Side-chain requirements for a nanobody against a RimI-like acetylase

A binding site that mixes exposed hydrocarbon with charged and polar groups poses a problem of balance: a binder must cover the first without stripping water from the others and leaving them unpaired. The target here, a ribosomal protein S18 acetylase RimI-like enzyme from Armatimonas, presented such a surface, spread over helices, loops and strands.

Target sequence: MTIRDARPDEAGRIYAITRSAFLEYASDVPPPSALFETEAEVVKELAAGNHHALLAERDGKALGCVRYELDRRGLHFFRLAVLPSARRQGVAKALLARLEEVGRAHEKSRLWCHVRPKVSRNVALYESVGYALNGEDVMVRNGFVIPVGVMEKWL

Starting nanobody (VHH) sequence: EVQLLESGGGEVQPGGSLRLSCAASGFTISRSVMSWYRQAPGKQREWVSTIVDGGGTSYAESVKGRFTISRDNAKNTLYLQMSSLRAEDTAVYYCAKWTLSSSRGGEEGEQYWGQGTLVTVKP

Predicted structure:
């Protein structure tokens, strides 16, 4: 398995992998926020350099991807996506390990992401590689209430 | 204003087919997250299928291989093609639109519903 930086012209591929990985959760209430992205938005953010992407591949076939951004708060990653056919092969852990290398290379002391603590399938995964839930619950008065927390790892 | 109008329900024999339509107004369906749900008498509403931007689709296990969600962007209309119908498919079918926005530390969702169209599969 190879993990590499995605090129800006691969934004459509990153969008497609992400959508495919999250479609099986379309029955969640609400559906995963990844399913509300448009390809145009993903193309724009990657082309502008606002977001970056890592791509996991085997024999030229996509296995998964993740997007991230860097700022003074550290490395923020999001849309960690593993295709259903590539699950349970260490793809997510390999992507997370590569994110740590990226964070260190940019002198970041913190990696972090948002999670839905009650629905997140990745909380146990993140904990297994040294992340801790440092979440805040959100109560919303006029709609579906989805608690959102922060998983973080200090380098 | 968002409006959703289902049609195409009716009575059908087991093994039969129907196509449901949902005419949308007040928004463009081509990039929206759209779903079908159904509710049998005395039961909770259950998810049937969803279509997202770019044409990606997902289905409940009970309907996979028998139902197909699609849309006609020129007509701003969502479809559910149902085949190999069974008695347990009898329900009122609802078209739904999702919106999702992020707030401080959270996500907020809202659904818009049509009035429903009845599908009856004879025993």
């Amino acid at each position: 398995m190879t993990i590499r930086d995605a090129r800006p012209d691969e934004a459509g591929r990153i969008y497609a992998i992400t959508r495919s990985a999250f479609l099986e959760y379309a029955s969640d209430v609400p559906p995963p926020s990844a399913l509300f992205e448009t390809e145009a938005e993903v193309v724009k953010e990657l082309a502008a350099g606002n977001h970056h992407a890592l791509l996991a591949e085997r024999d030229g076939k996509a296995l998964g991807c993740v997007r991230y951004e860097l700022d003074r708060r550290g490395l923020h990653f999001f849309r960690l996506a593993v295709l259903p056919s590539a699950r349970r092969q260490g793809v997510a852990k390999a992507l997370l390990a590569r994110l740590e290398e990226v964070g260190r290379a940019h002198e970041k002391s913190r990696l972090w992401c948002h999670v839905r603590p009650k629905v997140s399938r990745n909380v146990a995964l993140y904990e297994s590689v040294g992340y801790a839930l440092n979440g805040e619950d959100v109560m919303v008065r006029n709609g579906f209430v989805i608690p959102v927390g922060v998983m973080e790892k200090w380098l | 204003e968002v409006q959703l109008l289902e049609s195409g329900g009716g009575e059908v024999q087991p093994g039969g087919s129907l196509r449901l339509s949902c005419a949308a107004s007040g928004f463009t369906i081509s990039r929206s997250v759209m779903s079908w749900y159904r509710q049998a008498p005395g039961k909770q509403r259950e998810w049937v299928s969803t279509i997202v931007d770019g044409g990606g689709t997902s289905y409940a296990e009970s309907v996979k291989g028998r139902f197909t969600i699609s849309r006609d962007n020129a007509k701003n209309t969502l479809y559910l093609q149902m085949s190999s119908l069974r008695a347990e498919d009898t329900a009122v079918y609802y078209c739904a639109k999702w919106t999702l926005s992020s707030s401080r530390g959270g996500e907020e969702g809202e659904q818009y519903w049509g009035q429903g169209t009845l599908v009856t599969v004879k025993p």

Residues are numbered sequentially along each chain rather than by an antibody convention. All structures and binding outcomes were computational estimates, and none was measured. Each variant was built on, and compared with, the best design so far, termed the incumbent.

1. The T99G+S103N+G109A variant was predicted to bind far worse than the starting design. The original residues, all in the binder's third complementarity-determining region (CDR3), had only grazed the target: T99 at F36, S103 at V140, and G109 at G143 and F144. The variant could not be placed reliably on the target. A change in loop shape may have been responsible, but no single substitution could be blamed.

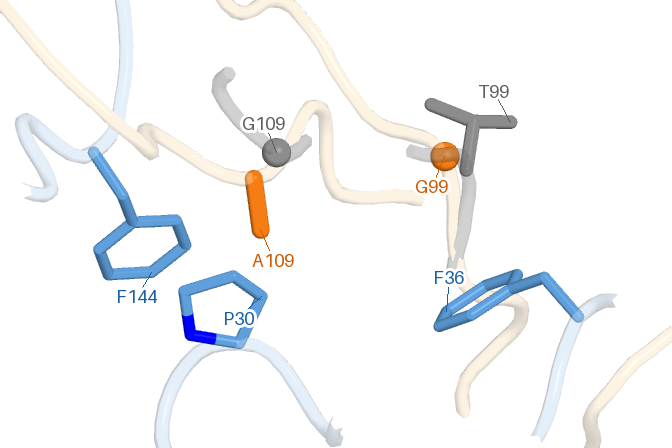
G109A and T99G are laid onto the earlier pose near target P30, F36 and F144, with old side chains gray, new ones orange and target residues blue. In every panel, a dashed line is a polar contact in that particular model; some don't hold up in repeat predictions, and the text doesn't count them.

2. With G109P, the binder fell far short of the incumbent in the predictions. Glycine had lain lightly against target G143 and F144, whereas proline left no credible binding arrangement. Its ring restricts the backbone and may have excluded a conformation that CDR3 needed.

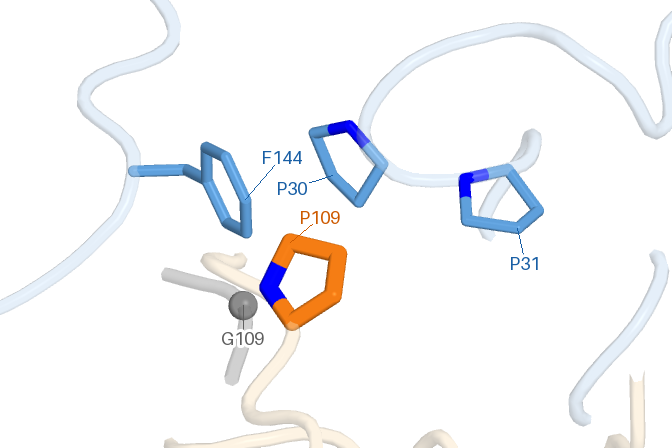
G109P is laid onto the earlier pose beside target P30, P31 and F144.

3. When D53P was introduced into CDR2, predicted binding improved, and the variant became the incumbent. Aspartate had hydrogen-bonded to target Y15 and the backbone of E39, while its own backbone bonded to target Y15 and R19. Proline kept only the backbone bond to Y15 and the packing against target T38, and binder S58 ceased to pack against target L23. These losses did not explain the gain, although proline may have stiffened the loop in a suitable shape.

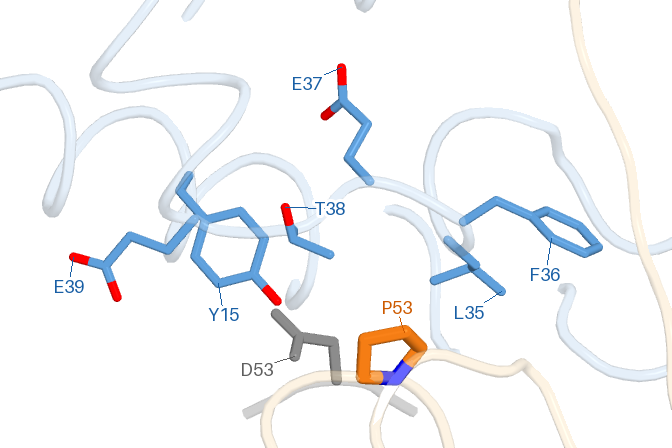
D53P is shown with target Y15, L35, F36, E37, T38 and E39.

4. The Q111M variant was expected to bind about as well as the incumbent and was not retained. At this CDR3 position, glutamine and methionine both rested against target F144, suggesting that the contact did not require an amide.

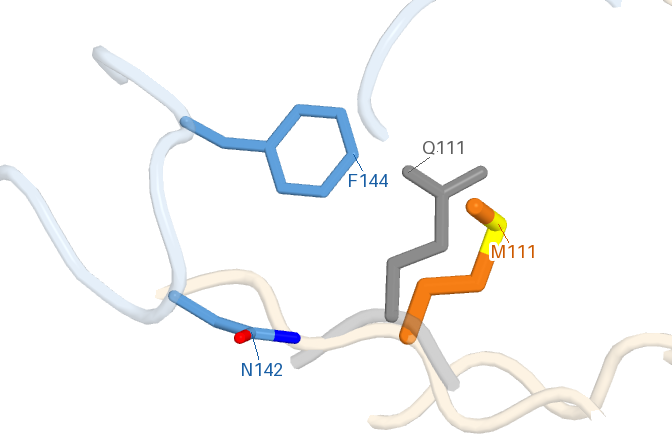
Q111M is shown beside target N142 and F144.

5. Assessed with G54K+W98L+R104Q, the modelled binder greatly underperformed the incumbent. In CDR2, the G54 backbone had bonded to target R19. In CDR3, W98 had covered target V29, P30, P31, F36 and F144, while binder R104 had no persistent partner. No dependable complex emerged for the variant. Removing the broad indole from a nonpolar patch was a plausible cause, but W98L was not tested alone.

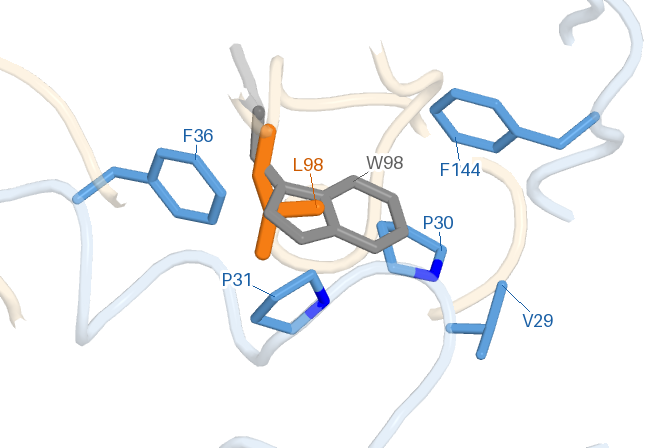
W98L is laid onto the earlier pose among target V29, P30, P31, F36 and F144.

6. When S58G was introduced into CDR2, computed binding declined. Serine had hydrogen-bonded to the backbone of target L23, a residue that glycine merely brushed. Loss of the hydroxyl probably accounted for the decline.

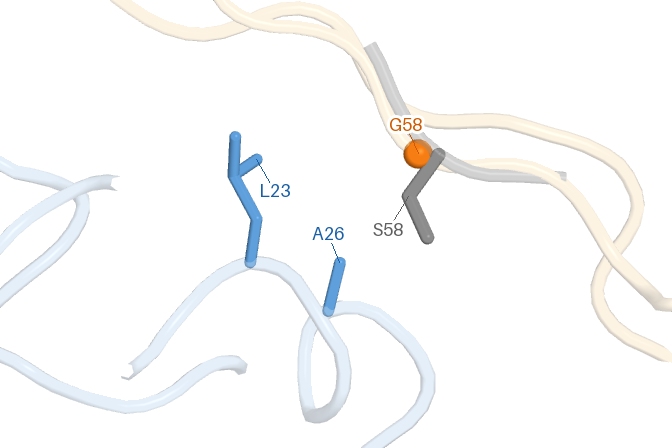
S58G is shown with target L23 and A26.

7. The G109D variant was predicted to bind far worse. Glycine in the incumbent had skimmed target R141, F144 and I146, but with aspartate the binder found no convincing placement. Despite the nearby arginine, a carboxylate may have been too costly to desolvate beside the hydrophobic residues.

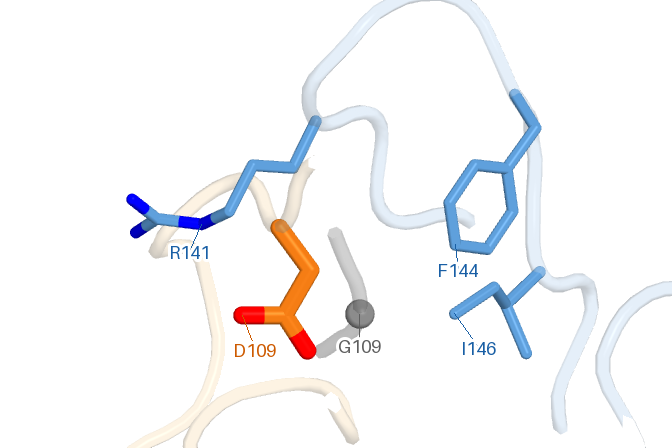
G109D is laid onto the earlier pose near target R141, F144 and I146.

8. With G109Y, the binder outperformed the incumbent in the predictions and replaced it. Where glycine had made only glancing contacts, tyrosine packed against target P30 and F36. Binder S58 regained its packing against target L23, while binder L100 lost target P30 and binder E107 lost its salt bridge to target R116. The position evidently had room for a large residue, and the aromatic packing appeared to outweigh these losses.

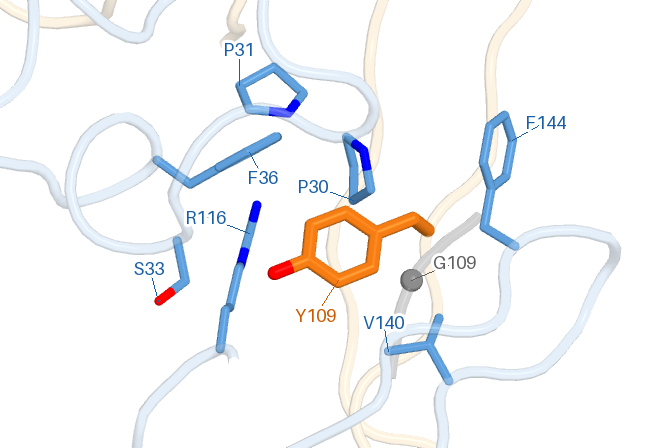
G109Y is shown with target P30, P31, S33, F36, R116, V140 and F144.

9. When G56P+E108K+Q111E was introduced, predicted binding declined sharply. In CDR2, proline pressed more closely than glycine on target R19 and L23, but binder G54 lost its backbone bond to R19. In CDR3, lysine lost the faint contact of E108 with target R141, and E111 left target F144, only grazing N142. Repulsion between lysine and arginine, or a charge beside the phenyl ring, could have contributed, but the effects were inseparable.

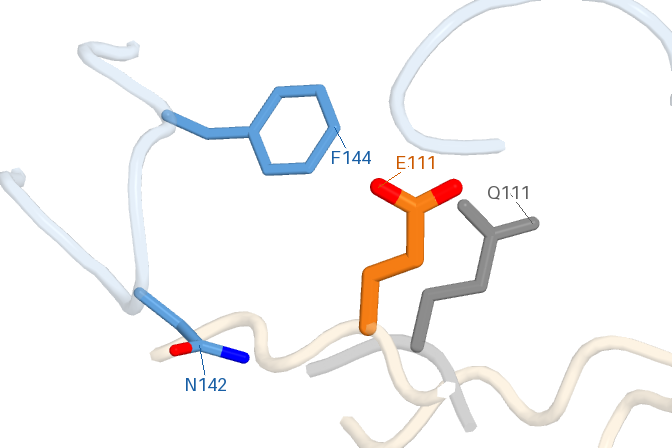
Q111E is shown beside target N142 and F144.

10. The T57V+E110D+Q111V variant was expected to bind better and became the incumbent. In CDR2, position 57 remained marginal to target L23. In CDR3, the shorter D110 kept the packing of glutamate against target N142 and added a hydrogen bond to it, while V111 preserved the contact with target F144. Both the new bond and a nonpolar neighbour for the ring could have helped, though neither was isolated.

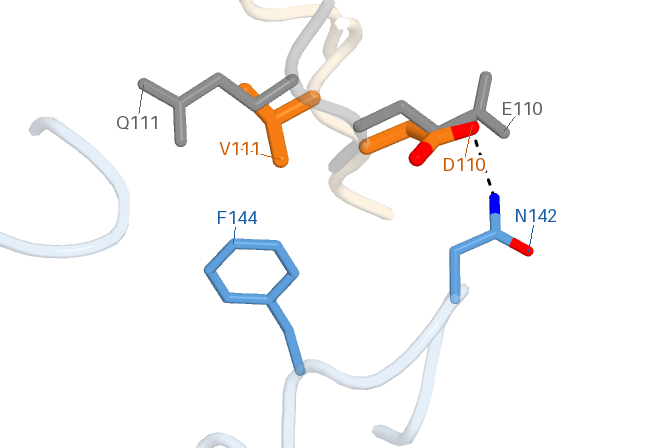
E110D and Q111V are shown with target N142 and F144.

11. Assessed with L100N, the modelled binder underperformed the incumbent. This CDR3 leucine had lain against target S33 and F36, whereas asparagine retained only F36. A polar amide was probably a poorer cover for that aromatic surface.

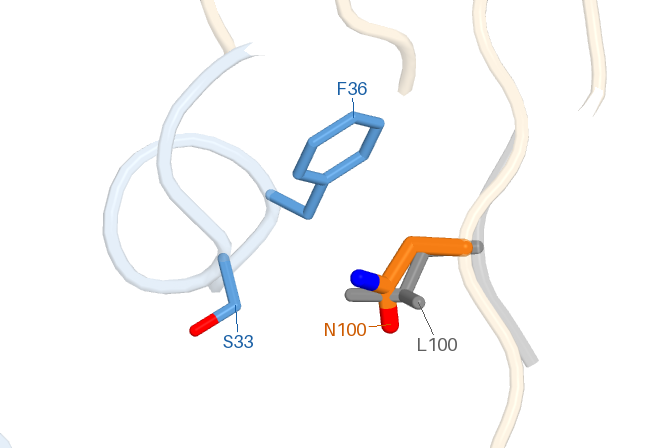
L100N is shown beside target S33 and F36.

12. When D110P was introduced, computed binding fell steeply. The hydrogen bond and packing with target N142 disappeared, proline found no lasting partner, and the binder sat differently on the target. Both the missing carboxylate and the constrained backbone may have mattered.

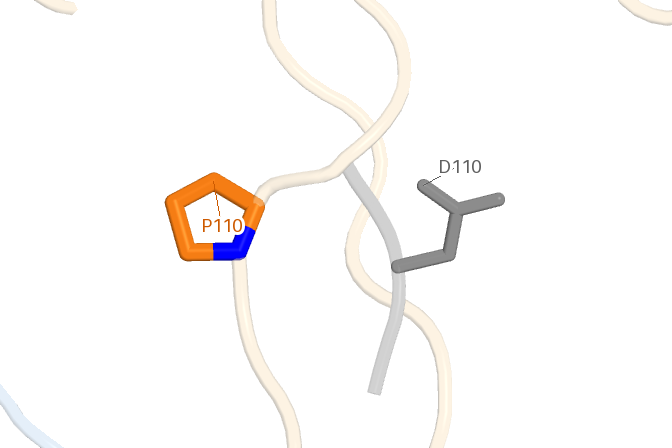
D110P is shown with the old binder laid onto the new pose and no target residue close enough to draw.

13. The Y109V variant was predicted to bind far worse. In the incumbent, tyrosine now packed against target P30, F36 and I146 and hydrogen-bonded to target R116. Valine reached only P30, and binder W98 lost contact with target F144. Hydrophobicity alone thus seemed insufficient without the reach and hydroxyl of tyrosine.

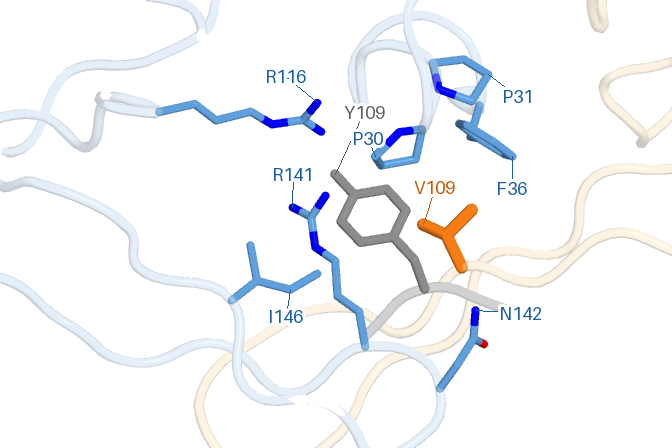
Y109V is shown among target P30, P31, F36, R116, R141, N142 and I146.

14. With E108P, the binder fell far behind the incumbent in the predictions. Glutamate had by this stage packed against target R141 and formed a salt bridge with it, whereas proline lay against target M139. Binder Y109 also lost its bond to target R116. A new contact between binder V33 and target P31 apparently could not compensate for these polar losses.

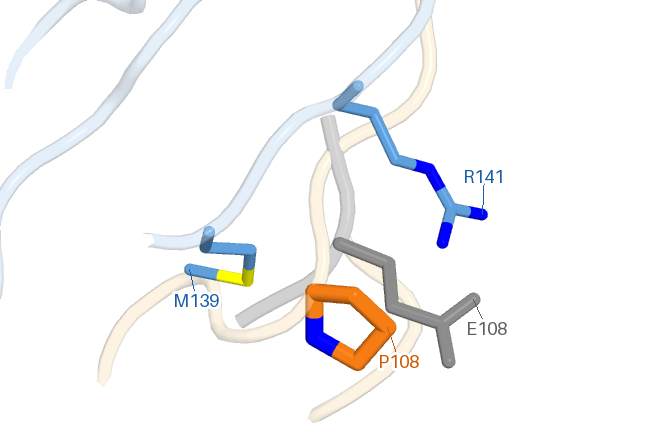
E108P is shown with target M139 and R141.

15. When S58L was introduced, predicted binding declined. Leucine exchanged the hydrogen bond and packing at target L23 for contacts with target E24 and A26. Binder W47 lost target A26 and binder P53 lost target T38, although binder V33 gained target P31. Together with S58G, this suggested that a small hydrogen-bonding residue suited the position.

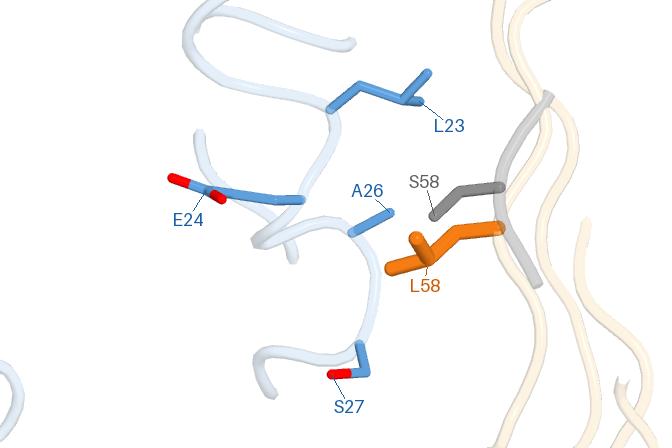
S58L is shown beside target L23, E24, A26 and S27.

The best design was variant 10, carrying D53P+T57V+G109Y+E110D+Q111V. It was predicted to bind far better than the start, although its modelled interface warranted only moderate confidence.

Final sequence: EVQLLESGGGEVQPGGSLRLSCAASGFTISRSVMSWYRQAPGKQREWVSTIVPGGGVSYAESVKGRFTISRDNAKNTLYLQMSSLRAEDTAVYYCAKWTLSSSRGGEEYDVYWGQGTLVTVKP

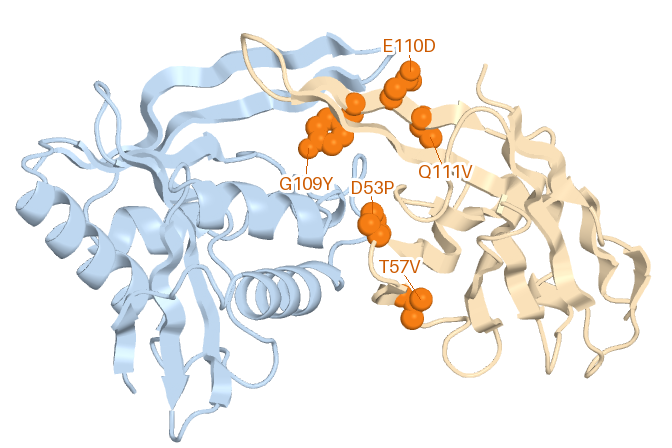
The final complex is shown with the target pale blue, the binder pale orange and side chains that differ from the start as orange spheres.

Overall, the predictions favored aromatic and aliphatic cover for the target patch around P30, P31, F36 and F144, supplied by binder W98, L100 and Y109, with V33 and V111 alongside. Position 111 appeared to accept several uncharged side chains. Beside this core, the predictions favored matched polar groups: binder E108 with target R141, D110 with target N142, and the Y109 hydroxyl with target R116. In CDR2 they favored proline at 53 and serine at 58, while binder W47, T50 and V52 provided packing that was never varied. They disfavored proline at 108, 109 or 110, aspartate or valine at 109, asparagine at 100, and glycine or leucine at 58. The evidence against shrinking W98, reversing the charge at 108 or placing a charge at 111 was less certain, since it came only from combined substitutions.